The target is small ubiquitin-related modifier 2-like, from Oleaceae.

Target sequence: MAVNSNGKRPLEMPIDHPKIKLCIKTQDGDEVYYRVRRDRKIHSLLMAYCKEKNFEYEVMRFVYDGRRLDVKKTPDEIGMEDEDSIDAFTHGSGGGYLTMTLG

Starting nanobody, numbered sequentially along the chain: QVQLVESGGGLVQAGGSLRLSCAASGFTFTNSDPYWYRQAPGKEREWVAAITARGGITRYADSVKGRFTISRDNAKNTVYLQMNSLKPEDTAVYYCNVLEFLTPDVAAEYWGQGTQVTVSA

Structure prediction before any mutation:
């Protein structure tokens, strides 16, 4: 089987599974990039993000394409594309600010 | 704090050799797939080589096959690029790129600052 020989970038990650690149942006402008599987619930990314940032998952709010993410859906079910962004907020008791990112 | 620090770049005559190093800290290196990329002046960044977390599979761009060898030393948290038979067209900034698997399904992506390689005719 002929493979793409132009050498512009590797196609696998991990080698045997498709992956998309997603960015999680915080309200302070911090951006963290992840490679995730299209066929796993987005909840797994959000938990990994919270663990890496030492945030409590339960106080976080995640928004994609102007809407709160349904964490039980996969990137494919949500319709995410490579290079898309998720906005992350701390869910304050007063609710205090709104930032919308349209990917 | 995650750091990737490239070293080993420099000026070398055509036909010569260099060995680049990328020292990693602040994450679990043994769960990572390292890559080398390069970017020549006025050109897009291009992939050069990759090695899997366990080191059993390596991949190379066609332009470097047979001349470059990627390897890793997990005890030193370091990935290497041995560059032999260097040509002027290999002149570029070389970047270390690492994907750290946080779970089997989620990987964080890191980039180093780059190291300059200049190959004179």

All structures and binding outcomes here come from computer prediction, and none has been measured in an experiment.

## Variant 1: D105→Q

In the binder's CDR3, D105 forms salt bridges with target R37 and R40 and a backbone hydrogen bond with R37. How should D105→Q compare with the starting design, our first template?

Result: Binding is likely much impaired. The variant cannot be placed reliably on the target. Glutamine is longer and neutral, and probably loses the attraction to the arginines.

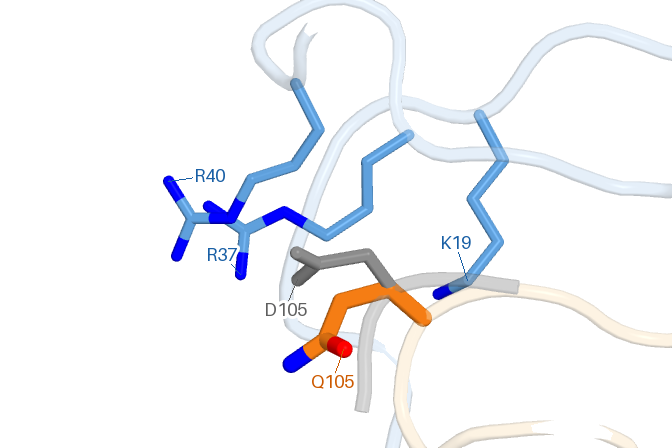
D105→Q near target K19, R37 and R40, with the old side chain gray, the new one orange and target residues blue. Only one of the repeated predictions is pictured each time, with dashes for its possible hydrogen bonds; the discussion ignores those that don't recur across predictions.

## Variant 2: D105→H

Would D105→H, replacing the same partner of target R37 and R40, outcompete the template?

Result: No, it is predicted to lose. Again no dependable binding geometry emerges. Histidine also lacks the negative charge, though the contacts do not explain why it costs less than glutamine.

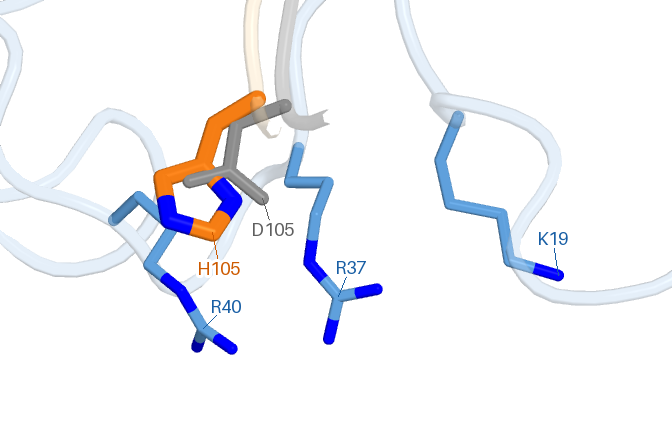
D105→H near target K19, R37 and R40.

## Variant 3: A108→V

Binder A108, in CDR3, rests against target Y34. Is A108→V a help, a hindrance or neither?

Result: A predicted hindrance. Valine still touches Y34, but the binder shifts, suggesting limited room for a branched side chain.

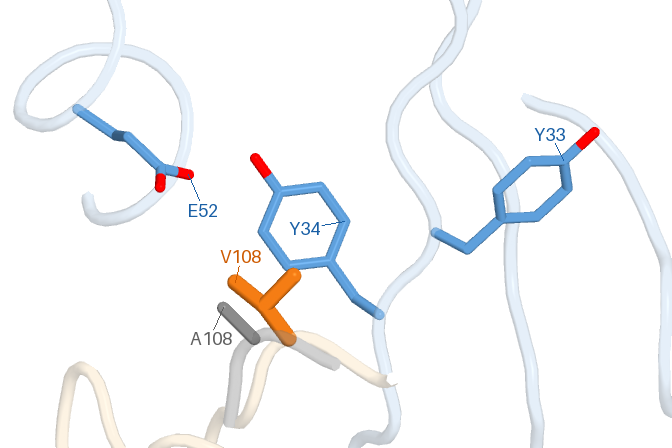
A108→V beside target Y33, Y34 and E52.

## Variant 4: D105→S and E109→S

Binder D105 pairs with target R37 and R40. E109, also in CDR3, forms salt bridges with target K21 and R35 and a backbone hydrogen bond with Y33. Does changing both to serine weaken binding?

Result: Yes, predicted binding is far worse, and the binder's placement is uncertain. Losing both negative charges probably explains this, though their shares cannot be separated.

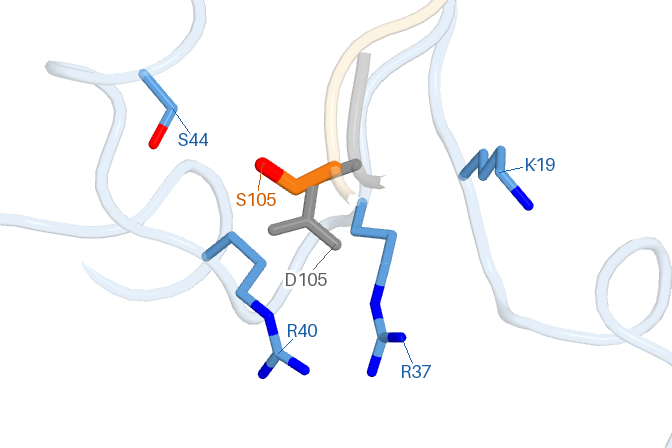
D105→S near target K19, R37, R40 and S44.

## Variant 5: A108→S

Does A108→S, at the binder's contact with target Y34, improve binding?

Result: No, predicted binding stays about the same, so the template stands. Serine only grazes target Y33 and Y34, and a shift brings binder Y35 against target H17. Its small size may explain why it is tolerated better than valine.

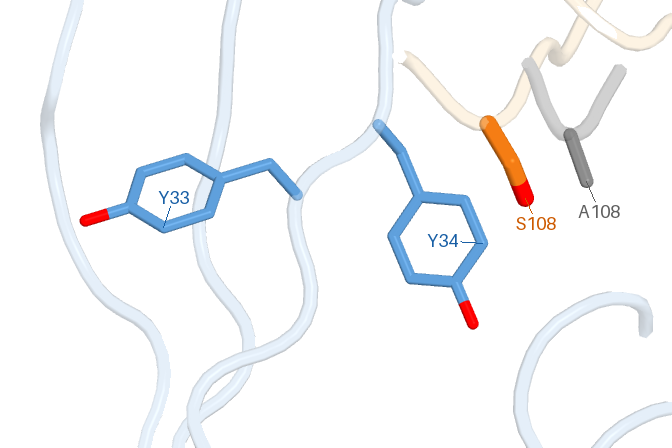
A108→S beside target Y33 and Y34.

## Variant 6: L102→W

Binder L102, in CDR3, lies between target strand residue Y34 and helix residues A48 and E52. What is the expected effect of L102→W?

Result: Binding is likely much impaired, with no trustworthy model of the complex. Tryptophan's rigid double ring may be too large for the space leucine occupies.

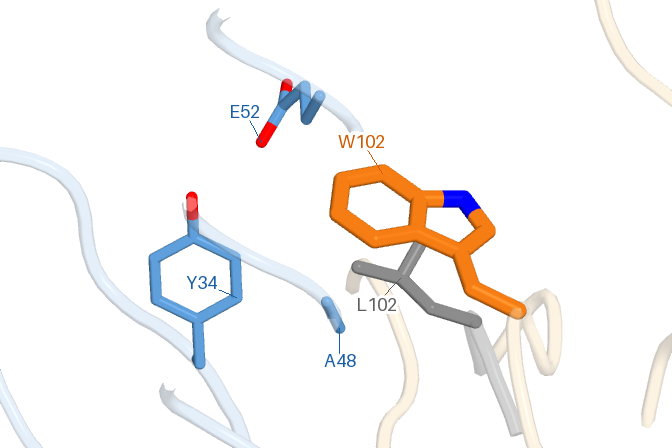
L102→W among target Y34, A48 and E52.

## Variant 7: E109→K

Binder E109 pairs with target K21 and R35. Would E109→K outcompete the template?

Result: No, it is predicted to lose badly, and its position on the target is unresolved. Reversing the charge probably turns attraction into repulsion.

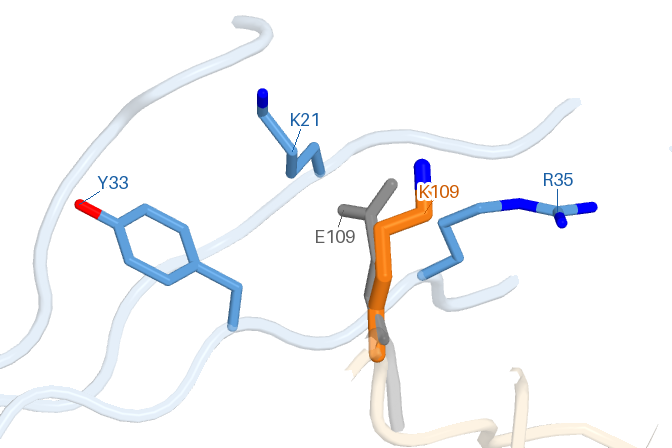
E109→K near target K21, Y33 and R35.

## Variant 8: E109→Q

E109→Q keeps the shape of the side chain facing target K21 and R35 but removes its charge. Does it help, hinder or do neither?

Result: It is expected to hinder, though less than lysine. The complex is again uncertain. The order of glutamate, then glutamine, then lysine suggests that charge matters here.

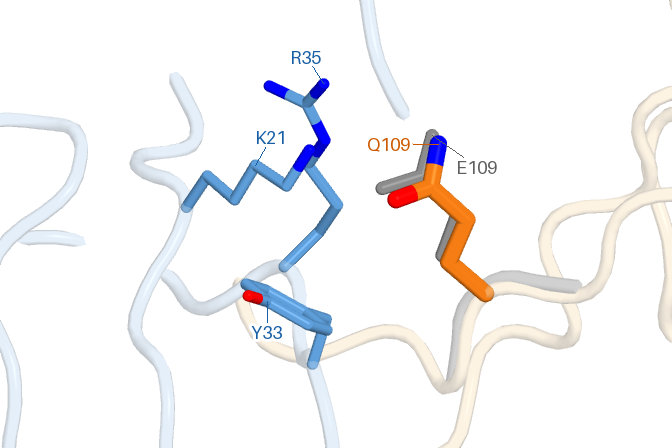
E109→Q, laid onto the template's pose, near target K21, Y33 and R35.

## Variant 9: L99→D

Binder L99, in CDR3, leans on target R35. Is L99→D worse at binding than the template?

Result: Yes, it is predicted to be worse. The binder shifts, and D99 forms salt bridges with target R9 and R35. Binder Y35 and N97 also gain hydrogen bonds to R9. These gains do not explain the decline; perhaps losing leucine's nonpolar contact and stripping water from aspartate cost more.

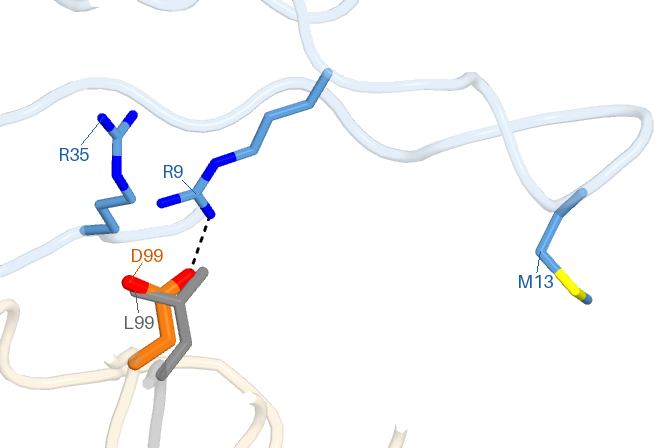
L99→D near target R9, M13 and R35.

## Variant 10: A108→Q and E109→T

Binder A108 touches target Y34, while E109 pairs with K21 and R35. Do A108→Q and E109→T together improve binding?

Result: No, predicted binding falls, and no reliable arrangement is found. Added bulk at 108, lost charge at 109 or both could be responsible.

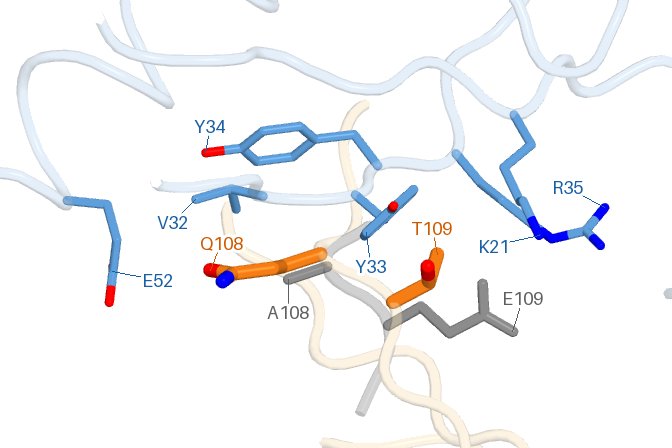
A108→Q and E109→T near target K21, V32, Y33, Y34, R35 and E52.

## Variant 11: T52→M

Binder T52, in CDR2, has no consistent contact with the target. How should T52→M compare with the template?

Result: Binding is likely comparable, and the template stays. Methionine reaches target P14, but this added contact apparently contributes little.

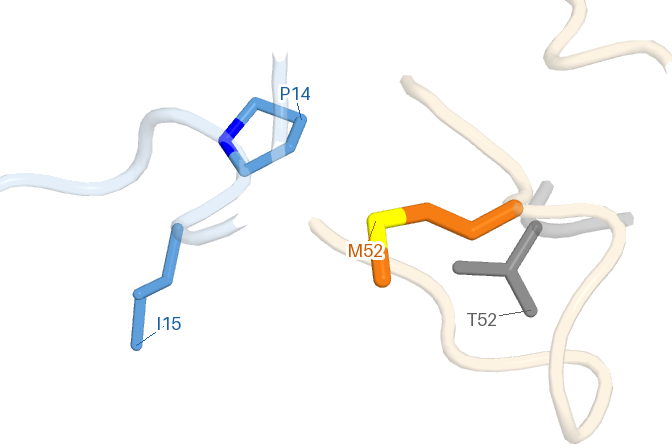
T52→M near target P14 and I15.

## Variant 12: Y35→V

Binder Y35, in CDR1, sits against target loop residue P10. Would Y35→V outcompete the template?

Result: Yes, it is predicted to, and it becomes the new template. The binder shifts, and valine touches both R9 and P10. The smaller side chain may let this loop settle more favorably against the current binder surface.

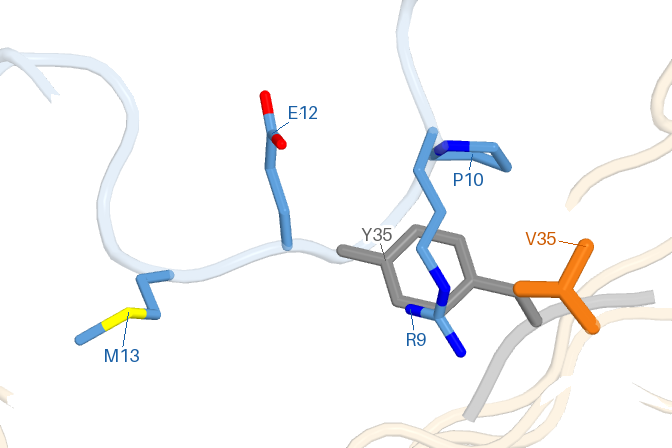
Y35→V near target R9, P10, E12 and M13.

## Variant 13: D105→E and E109→G

Binder D105 pairs with target R37 and R40, and E109 with K21 and R35. Are D105→E and E109→G together a help, a hindrance or neither?

Result: A large predicted hindrance, leaving the binding geometry in doubt. Glycine removes a charge and may loosen the backbone. Glutamate keeps the charge at 105 but is longer, and this pair cannot show whether it would be tolerated alone.

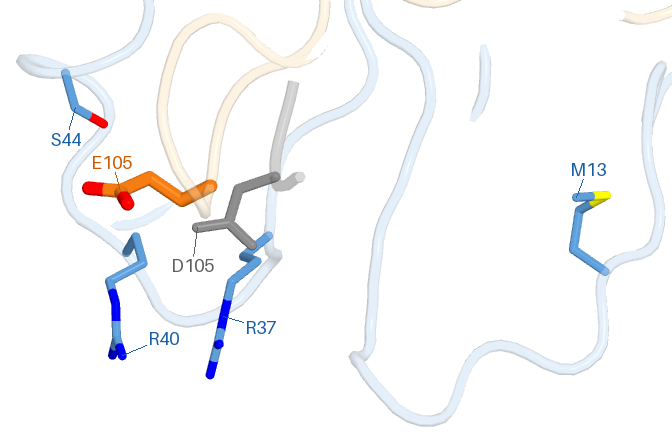
D105→E near target M13, R37, R40 and S44.

## Variant 14: L102→T and D105→P

In the current template, binder L102 touches target Y34 and A48, and D105 holds R37 and R40. Is a variant with L102→T and D105→P worse at binding?

Result: Yes, far worse in the prediction. The binder adopts a different pose, in which T102 has no lasting contact. P105 meets target G66 and R67 and forms a backbone hydrogen bond with target G103. Threonine offers less nonpolar surface, and proline has neither a charge nor a backbone NH, so either could undermine the original fit.

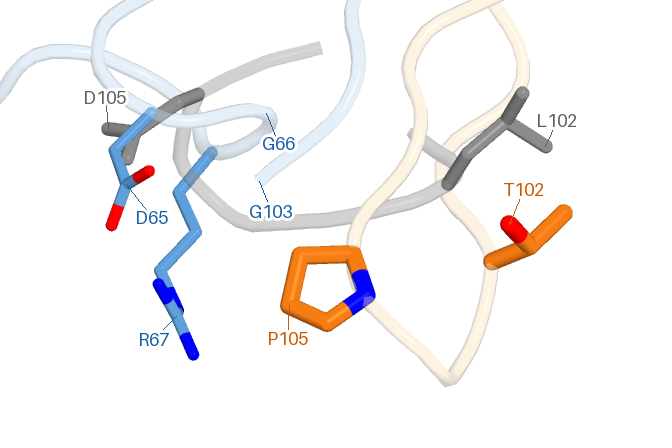
L102→T and D105→P, with the old binder laid onto the new pose, near target D65, G66, R67 and G103.

## Variant 15: R54→S and A107→S

Binder R54, in CDR2, makes no regular target contact. A107, in CDR3, forms a backbone hydrogen bond with target R35. Do R54→S and A107→S together improve binding?

Result: Yes, predicted binding goes up, and both mutations enter the template. S107 keeps the backbone bond, S54 remains out of steady contact, and a shift brings binder D33 against target L11. Removing a positive charge might suit this basic target surface, but the contacts give no clear explanation, and neither mutation can be credited alone.

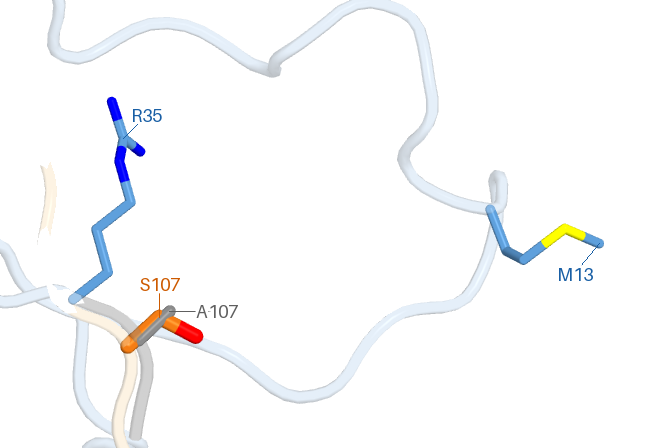
A107→S near target M13 and R35.

## Variant 16: P34→V, V35→Y and I57→R

In the binder's CDR1, P34 brushes target R9 and V35 touches P10. I57, in CDR2, has no stable contact. What is the expected effect of combining P34→V, V35→Y and I57→R?

Result: Binding is likely improved, and all three are kept. The restored Y35 lies against target R9, P10 and L11, R57 hydrogen bonds to the L11 backbone, and V34 makes no steady contact. Binder E109 gains contact with target Y33 but loses its salt bridge to R35. Binder D33 loses a backbone hydrogen bond to R9, and A50 loses contact with P10.

A better hold on the target loop may outweigh these losses, though no single mutation is isolated. Since valine earlier beat tyrosine, the preference at 35 may depend on its surroundings.

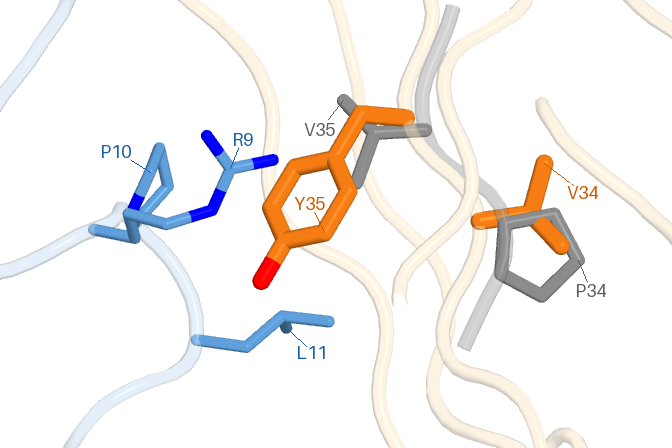
V35→Y and P34→V near target R9, P10 and L11.

## What the target favors

Variant 16 is the best design overall. It is predicted to bind far better than the start, with moderate confidence in the modelled interface. It differs from the start by P34→V, R54→S, I57→R and A107→S.

Final sequence: QVQLVESGGGLVQAGGSLRLSCAASGFTFTNSDVYWYRQAPGKEREWVAAITASGGRTRYADSVKGRFTISRDNAKNTVYLQMNSLKPEDTAVYYCNVLEFLTPDVSAEYWGQGTQVTVSA

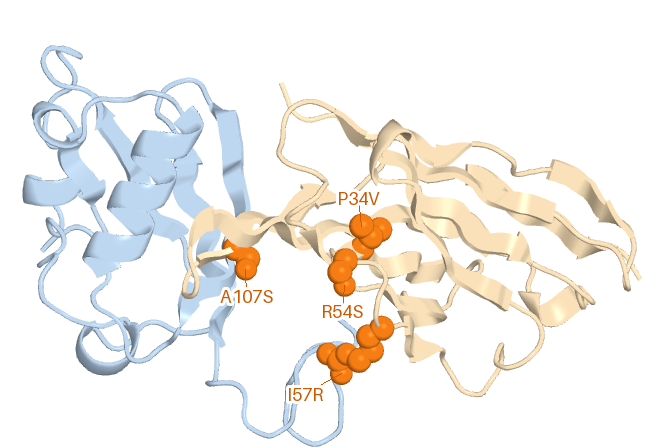
The final complex, with the target pale blue, the binder pale orange and side chains that differ from the start as orange spheres.

The predictions favor a CDR3 that runs along target Y33 to R37, held by backbone hydrogen bonds from binder positions 105, 107 and 109. Acidic residues anchor both ends: D105 faces target R37 and R40, and E109 faces K21 and, in the final design, R9.

Between them, the models favor modest side chains. Binder L102 meets target Y34 and A48, while V106, never varied, covers V36, L45 and A48. Alanine or serine fits at 107 and 108. Leucine is preferred to aspartate at 99.

The gains in predicted binding coincide with changed contacts to the target's R9–L11 loop. Binder Y35 and R57 both engage it in the best combination, although valine also served well at 35.

The predictions argue against neutralizing either acidic anchor, reversing the charge at 109, or adding bulk at 102 or 108. They also caution against judging a mutation by new contacts alone, since even added salt bridges can accompany weaker predicted binding.